The starting design is a nanobody set against a helical face of hemerythrin from Burkholderiales. Every structure and outcome here is a computed prediction, and none has been tested in the laboratory.

Target sequence: MAYFQWSDDLSVGNSMLDHDHRELIKLVNELHTATTQGEGRHVVGKILSELIRYTHEHFQREEHHMEKNGYARLEEHRRLHQELLQAVRGLQEKFNSGNVTVAAQVSMLLRDWLSLHIVRKDKEYIAQKPPAATPGGIDKAAE

Starting nanobody: QVQLQESGGGLVQPGGSLRLSCAASGTNSNLFFMGWYRQAPGKERELVASIMRNIVPNYAESVEGRFTISRDNVKNTLYLQMNSLKPEDTAMYYCRDKEDGSWGQGTQVTVSS

Folding the sequences together gives this model.
């Protein structure tokens, strides 16, 4: 059984974004497998670099898609994407400086992030039904 | 919708310690990306510390080395351990879910001799 399994519940109804999410899941699983099987630093480091690169490229495609469709929460997504990329690049720096155990932390972090982010935020943007200002809306508490 | 409740504030002497807690509640609340903020009288609200899951903490320079952010995934609770407290740390402290933008109501920390 894979560490992170794709299911149809994760589909956001967009073939480009679904493909990106499947590729991200694949890379998360490859990183997890490489770390648990005790692969060498070079092998783990290569998978880690590819995962981070693909994550960045996915964010660029997702943000571009949101911009083209005029999605009201685009800037919130950009900010959260930037914070996540900064976190995983920071872990990569620790890996490169000799702390090889952080590779497992990257796979756990991205698994958890993908599960939550895909279900809640990406689906909202694909449906083009942003949470409207309903009675008691939570959005007014932010920035 | 997550609901956040801070506790653990109080009056403490310089050099003292406090531990703030933030209990998260609500259906399907998840503490993926959480932060502690503070607002001193007459000043803007500022980030003090944040954490993704229990893995990647980040700190404002003014508190680095003195404050520690952590979380208990079982209790769904965020913590801020504050050591070596200074009068400049006096503020209302707020918990925030940075994913959905929700704020708690705050807990007061006063550092005074």
């Amino acid at each position: 059984m894979a560490y992170f399994q794709w299911s149809d519940d994760l589909s956001v109804g967009n073939s480009m974004l679904d493909h990106d999410h499947r590729e991200l899941i694949k890379l998360v699983n490859e990183l997890h497998t490489a770390t648990t099987q005790g692969e060498g630093r070079h092998v783990v480091g290569k998978i880690l670099s590819e995962l981070i690169r693909y994550t960045h490229e996915h964010f660029q495609r997702e943000e571009h898609h949101m911009e083209k469709n005029g999605y009201a929460r685009l800037e919130e997504h950009r900010r959260l994407h930037q914070e996540l990329l900064q976190a995983v690049r920071g872990l990569q720096e620790k890996f490169n400086s000799g702390n090889v155990t952080v590779a497992a932390q990257v796979s756990m972090l991205l698994r958890d992030w993908l599960s939550l982010h895909i279900v809640r935020k990406d689906k909202e943007y694909i449906a083009q039904k942003p949470p409207a200002a309903t009675p008691g809306g939570i959005d007014k508490a932010a920035e | 919708q997550v609901q956040l409740q801070e506790s653990g504030g109080g009056l403490v002497q310089p050099g003292g310690s406090l531990r703030l807690s933030c209990a998260a509640s609500g259906t399907n609340s998840n503490l993926f990306f959480m932060g502690w903020y503070r607002q001193a009288p007459g000043k803007e609200r500022e980030l003090v510390a944040s954490i993704m899951r229990n893995i990647v903490p980040n700190y404002a320079e003014s508190v680095e080395g003195r404050f520690t952010i952590s979380r208990d995934n079982v209790k769904n609770t965020l913590y801020l351990q504050m050591n070596s407290l200074k009068p400049e740390d006096t503020a209302m402290y707020y918990c925030r879910d940075k994913e959905d933008g929700s704020w708690g109501q705050g807990t007061q920390v006063t550092v005074s001799s």

Residues are numbered sequentially along each chain, with no antibody numbering scheme. In the binder's CDR1 loop, Asn30 touches the target's Leu116, Phe32 sits among Leu109, Asp112, Trp113 and Leu116, and Phe33 rests on Leu80 and Glu83. In CDR2, Met52 lies against the target's Glu83, Leu84 and Ala87, while Arg53 leans on Leu109 and forms a salt bridge with Asp112. The binder's Ile55 meets the target's Gln105, and its Val56 covers Ala87 and Leu91. Each candidate mutates the working design, the best nanobody so far.

Q: What happens with asparagine in place of Phe33, in CDR1?

A: The candidate is less likely to bind, by the model. Asparagine makes a hydrogen bond to the target's Glu83 but gives up the ring's packing against Leu80 and Glu83, apparently a poor trade. The binder's Arg96 and Lys98 also end up near the target's Arg79, bringing positive charges together.

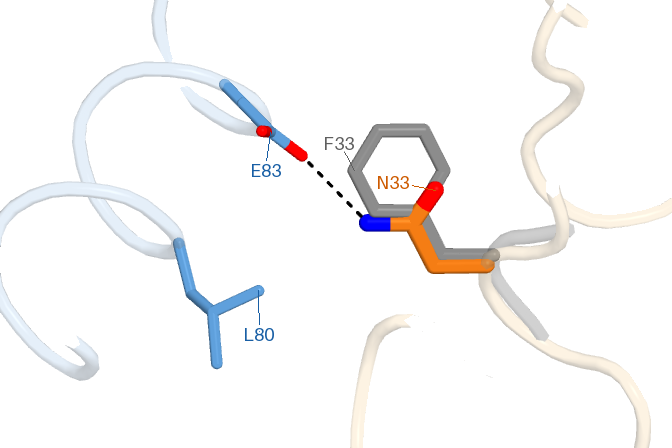
Asparagine in place of Phe33, with the old side chain gray, the new one orange and the target's Leu80 and Glu83 blue. These views use one predicted model apiece and draw its polar contacts as dashes; the discussion ignores those that don't recur across predictions.

Q: What about glutamine in place of its neighbor, Phe32?

A: This is predicted to weaken binding greatly. The ring lies against the target's Leu109, Asp112, Trp113 and Leu116, and without it the nanobody has no reliable placement. A flexible, polar side chain is probably a poor match for this largely hydrophobic patch.

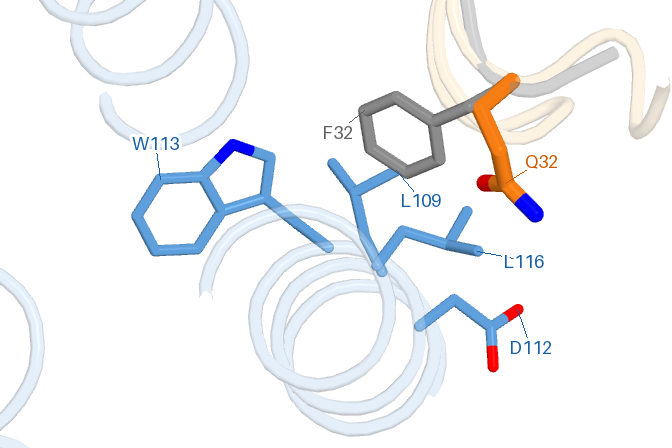
Glutamine in place of Phe32, overlaid on the earlier pose beside the target's Leu109, Asp112, Trp113 and Leu116.

Q: How does phenylalanine fare in place of Met52, in CDR2?

A: It comes out far behind in the prediction. Methionine fits against the target's Glu83, Leu84 and Ala87, whereas this candidate's position is too uncertain to read contacts from. A rigid ring may be unable to follow the surface as a flexible chain does.

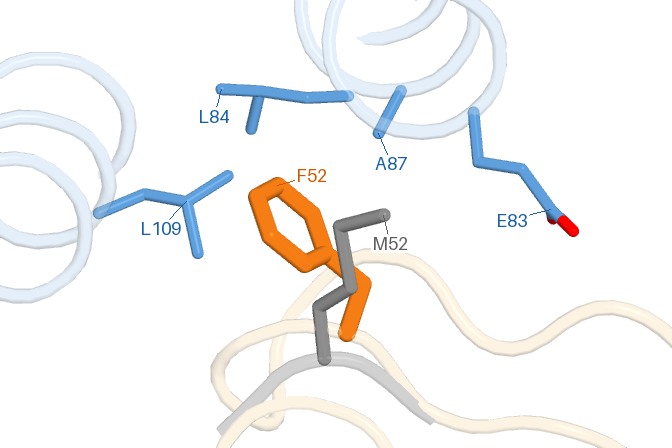
Phenylalanine in place of Met52, overlaid on the earlier pose beside the target's Glu83, Leu84, Ala87 and Leu109.

Q: What follows from asparagine in place of Phe33 together with aspartate in place of Glu99, in CDR3?

A: The pair is predicted to be very damaging. Phe33 normally rests on the target's Leu80 and Glu83, while Glu99 only grazes residues such as Arg120 and Lys121. No dependable arrangement emerges for the candidate. Asparagine alone costs less, which suggests that shortening the acid adds to the harm.

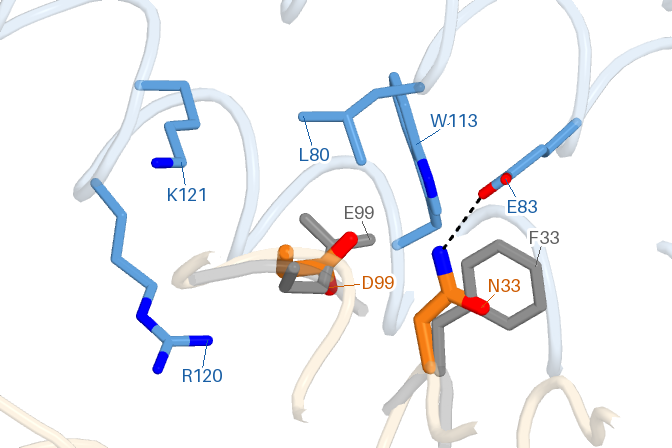
Asparagine in place of Phe33 and aspartate in place of Glu99, with the target's Leu80, Glu83, Trp113, Arg120 and Lys121.

Q: And asparagine in place of Arg53, in CDR2?

A: This mutation is predicted to strengthen binding, and it joins the working design. The salt bridge to the target's Asp112 becomes a hydrogen bond, while contact with Leu109 remains. A short, neutral amide may engage the acid at a lower cost in lost water and lost flexibility than a long, charged chain.

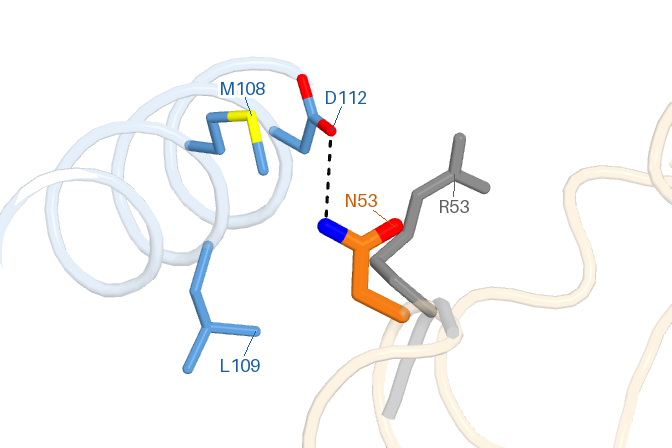
Asparagine in place of Arg53, near the target's Met108, Leu109 and Asp112.

Q: What comes of aspartate in place of Phe33, with valine in place of Ile55?

A: By the model, the nanobody is far less likely to bind, and it cannot be placed with any certainty. In the working design, Phe33 meets the target's Leu80 and Glu83, and Ile55 reaches Gln105, Met108 and Leu109. An acid could repel Glu83 and valine could fall short, but their effects cannot be separated.

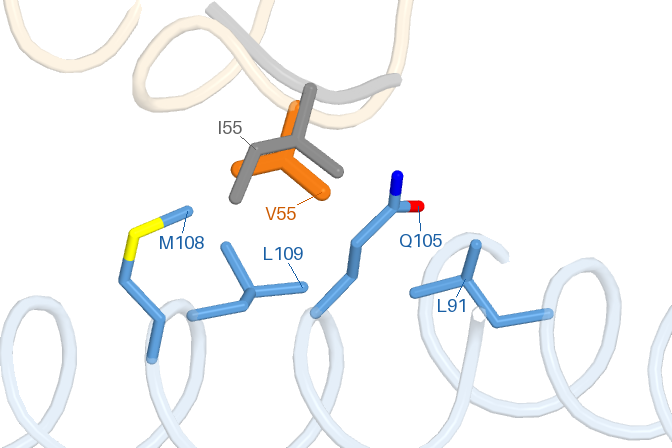
Valine in place of Ile55, with the target's Leu91, Gln105, Met108 and Leu109.

Q: What does lysine do in place of Asn53?

A: It comes out behind in the prediction. Lysine keeps contact with the target's Leu109 and restores a salt bridge to Asp112, and the binder's Lys98 gains another with the target's Glu83. Both long, positive residues now trail asparagine, so pairing charges here seems worth less than a compact hydrogen bond.

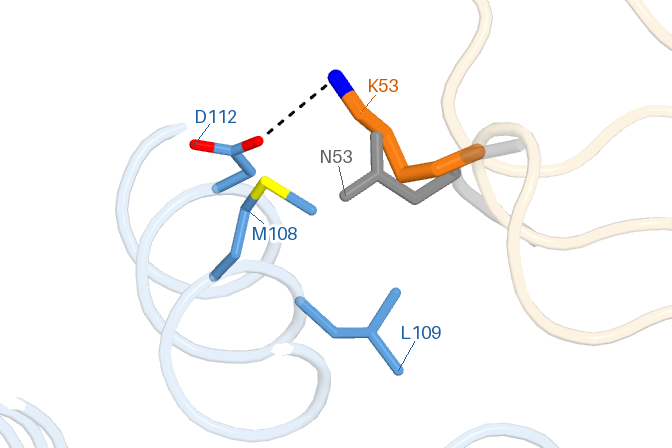
Lysine in place of Asn53, beside the target's Met108, Leu109 and Asp112.

Q: How about valine in place of Phe32, plus tyrosine in place of Arg96 in CDR3?

A: Together they are predicted to weaken binding sharply, leaving no trustworthy pose. Tyrosine removes a positive charge from beside the target's Arg79, but valine offers much less surface than phenylalanine to the patch around Leu109 and Trp113. Loss of the ring is a plausible cause, though this pair does not isolate it.

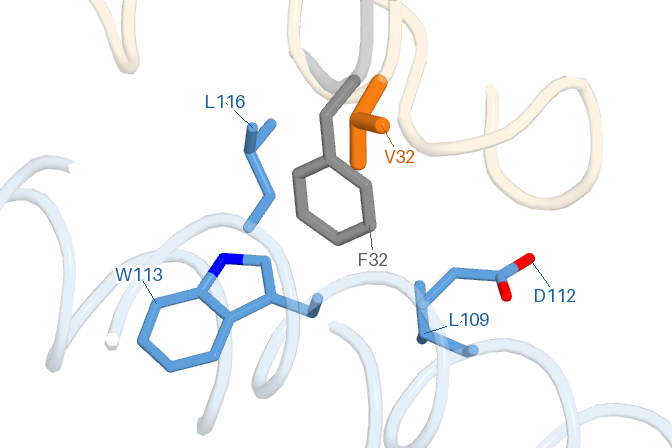
Valine in place of Phe32, among the target's Leu109, Asp112, Trp113 and Leu116.

Q: What is the effect of threonine in place of Asn30 and tryptophan in place of Asn53?

A: The candidate falls far behind in the prediction. Threonine firms up a faint contact with the target's Leu116. Tryptophan still hydrogen bonds to Asp112, but lies against Leu116 instead of Leu109. Elsewhere the binder's Val56 loses the target's Leu91 and CDR3 contacts shift, hinting that the pair disturbs how the nanobody sits.

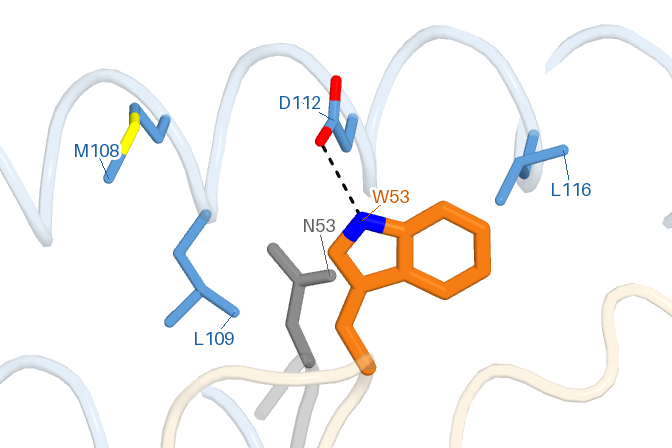
Tryptophan in place of Asn53, with the target's Met108, Leu109, Asp112 and Leu116.

Q: What about tyrosine in place of Phe33, alongside leucine in place of Glu99?

A: The pair is predicted to be tolerated, with no clear gain, so the working design stands. Tyrosine keeps the ring against the target's Leu80 and Glu83 and adds a hydrogen bond to Glu83. Leucine still touches Leu116 but exchanges a salt bridge to the target's Arg120 for a backbone hydrogen bond to Lys121. A gain and a loss may be cancelling.

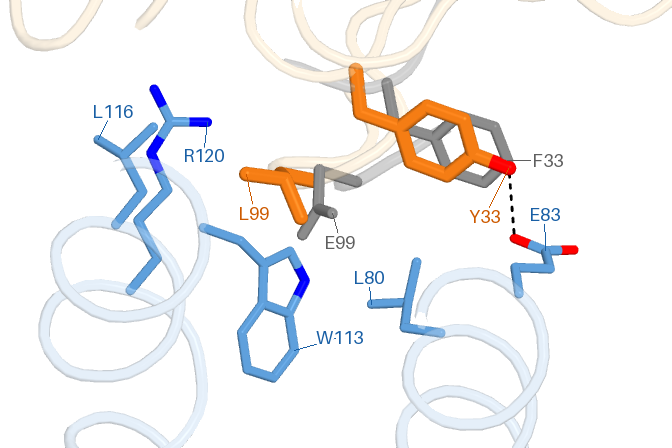
Tyrosine in place of Phe33 and leucine in place of Glu99, with the target's Leu80, Glu83, Trp113, Leu116 and Arg120.

Q: How does the nanobody take tryptophan in place of Phe33 and tyrosine in place of Ile55?

A: It is much less likely to bind, by the model. Tryptophan extends the ring's reach to the target's Leu84 and Trp113, while tyrosine leaves Gln105 and hydrogen bonds to Asp112. Meanwhile the binder's Val56 and Glu99 lose the target's Leu91 and Leu116, respectively. The combined bulk may win local contacts at the expense of overall fit.

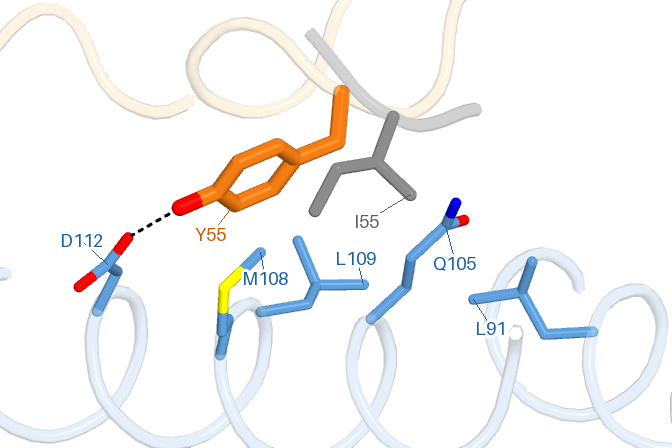
Tyrosine in place of Ile55, near the target's Leu91, Gln105, Met108, Leu109 and Asp112.

Q: What happens with isoleucine in place of Val56, in CDR2?

A: The mutation is predicted to be highly damaging. Isoleucine keeps valine's contacts with the target's Ala87 and Leu91 and adds Leu109, so the contacts do not explain the loss. Space here may simply be tight.

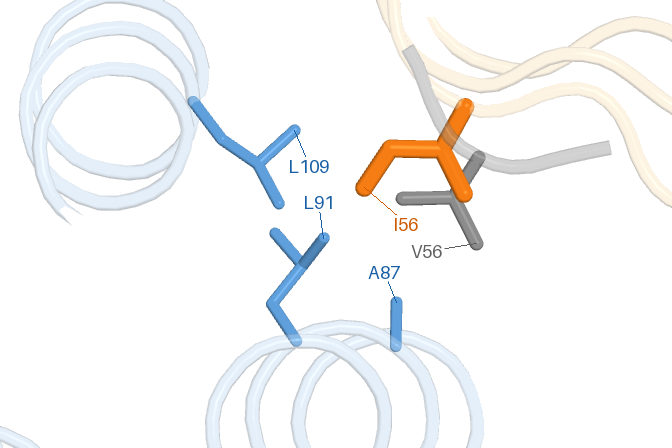
Isoleucine in place of Val56, beside the target's Ala87, Leu91 and Leu109.

Q: And tyrosine in place of Arg96, on its own?

A: It is predicted to weaken binding. Arginine sits near the like charge of the target's Arg79, whereas tyrosine finds no lasting partner on the target. Removing an apparent repulsion does not pay here, and the contacts leave the reason open.

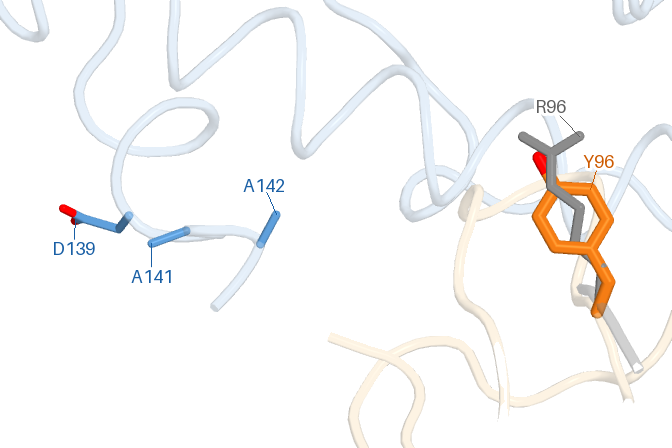
Tyrosine in place of Arg96, with the target's Asp139, Ala141 and Ala142.

Q: What follows from leucine in place of Ile55 and lysine in place of Arg96?

A: This candidate comes out far behind in the prediction. Leucine retains the target's Gln105 but loses Met108 and Leu109, and lysine makes no consistent contact. The lost hydrophobic packing may matter, although either mutation could contribute.

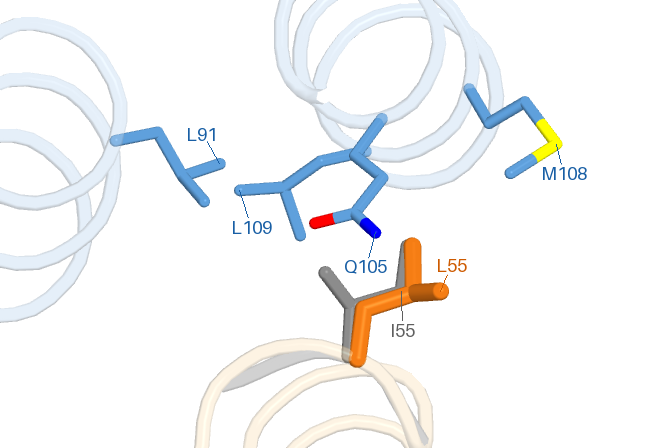
Leucine in place of Ile55, among the target's Leu91, Gln105, Met108 and Leu109.

Q: How does tyrosine in place of Phe33 fare with isoleucine in place of Pro57, in CDR2?

A: The candidate is more likely to bind, by the model, and both mutations enter the working design. Tyrosine again preserves the packing against the target's Leu80 and Glu83 while hydrogen bonding to Glu83. Neither proline nor isoleucine at position 57 holds a contact with the target, so any effect there is probably indirect, perhaps through loop shape. Neither mutation is tested alone, so the credit belongs to the pair.

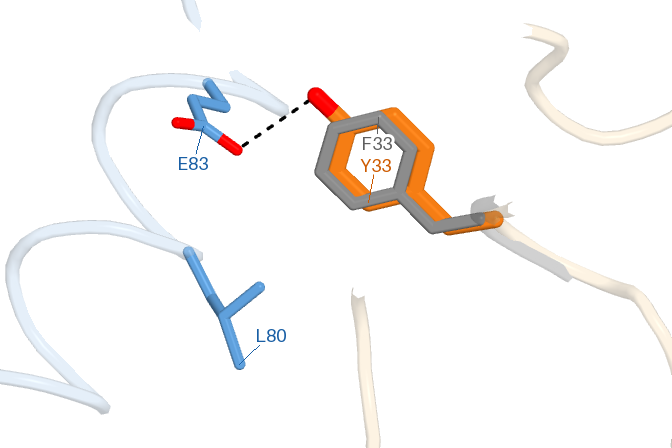
Tyrosine in place of Phe33, beside the target's Leu80 and Glu83.

Q: In this new setting, what does phenylalanine do in place of Met52?

A: Once more it is predicted to weaken binding greatly. The ring keeps methionine's current partners on the target, Leu84, Ala87 and Leu109, and adds Trp113. However, the binder's Asn30, Phe32 and Asn53 lose packing against Leu116, Leu109 and Asp112, respectively. The ring seems to prop its neighbors away from the surface.

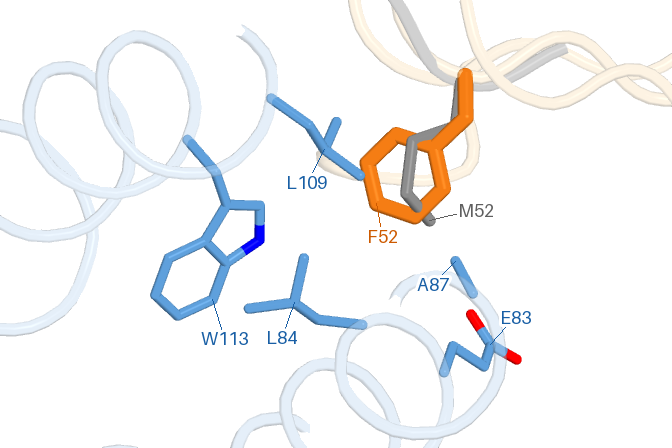
Phenylalanine in place of Met52, with the target's Glu83, Leu84, Ala87, Leu109 and Trp113.

Q: What about valine in place of Asn53?

A: The model makes this candidate less likely to bind. Valine settles against the target's Leu109, but its side chain cannot supply asparagine's hydrogen bond to Asp112. Being small and neutral is apparently not enough here.

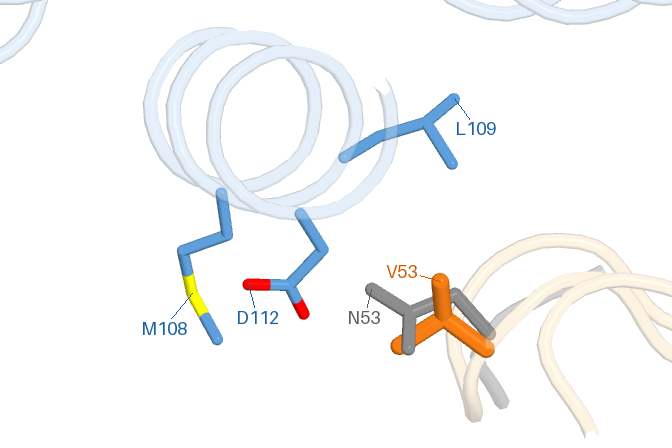
Valine in place of Asn53, near the target's Met108, Leu109 and Asp112.

Q: What is the effect of methionine in place of Ile55?

A: It comes out behind in the prediction. Isoleucine now spans the target's Leu91, Gln105, Met108 and Leu109, and methionine keeps all but Leu91. The stiffer, branched side chain probably fits this patch more closely.

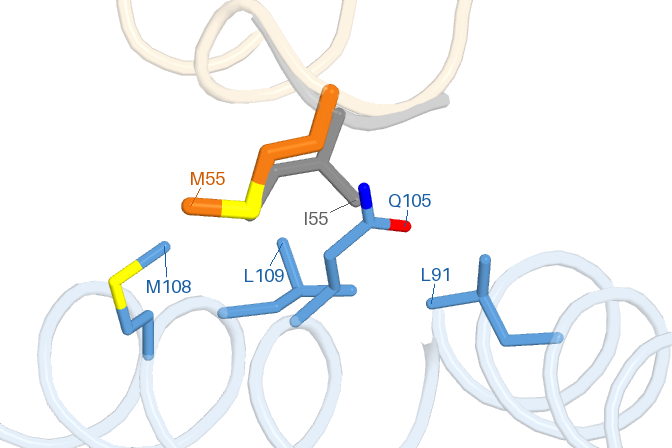
Methionine in place of Ile55, beside the target's Leu91, Gln105, Met108 and Leu109.

The best design overall carries tyrosine in place of Phe33, asparagine in place of Arg53 and isoleucine in place of Pro57. It comes out far ahead of the start in the prediction, and its interface is modelled with confidence.

Final nanobody: QVQLQESGGGLVQPGGSLRLSCAASGTNSNLFYMGWYRQAPGKERELVASIMNNIVINYAESVEGRFTISRDNVKNTLYLQMNSLKPEDTAMYYCRDKEDGSWGQGTQVTVSS

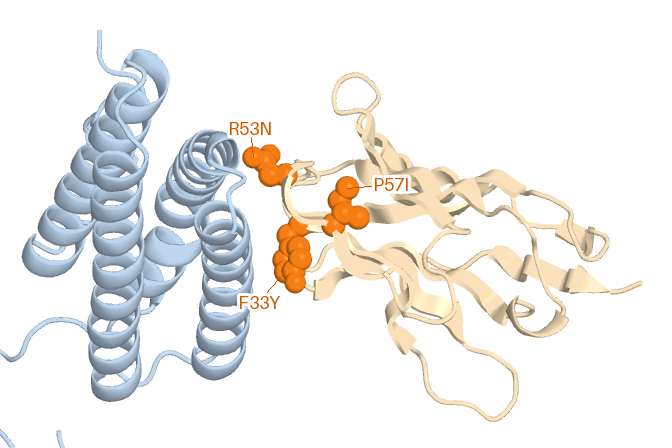
The whole final complex, with the target pale blue, the binder pale orange and the side chains that differ from the start as orange spheres.

For this target, the predictions favor a closely fitted hydrophobic surface from CDR1 and CDR2, with neutral hydrogen bond donors facing the acids. In CDR1, that means phenylalanine at position 32, against the target's Leu109, Trp113 and Leu116, and a ring at 33 over Leu80, where tyrosine can also bond to Glu83. In CDR2, they favor flexible methionine at 52, asparagine at 53 for the target's Asp112, and isoleucine at 55 with valine at 56 around the target's Leu91. Isoleucine at 57 accompanies the tyrosine, though its own contribution is unknown, and the binder's Arg96 does better than tyrosine despite the positive charge nearby.

The predictions argue against removing the rings at 32 and 33, putting a long positive chain or valine at 53, reshaping the side chain at 55, and adding bulk at 52 or 56. On this surface, extra contacts and salt bridges often accompany weaker predicted binding, so each mutation is best judged by how the whole interface fits afterward.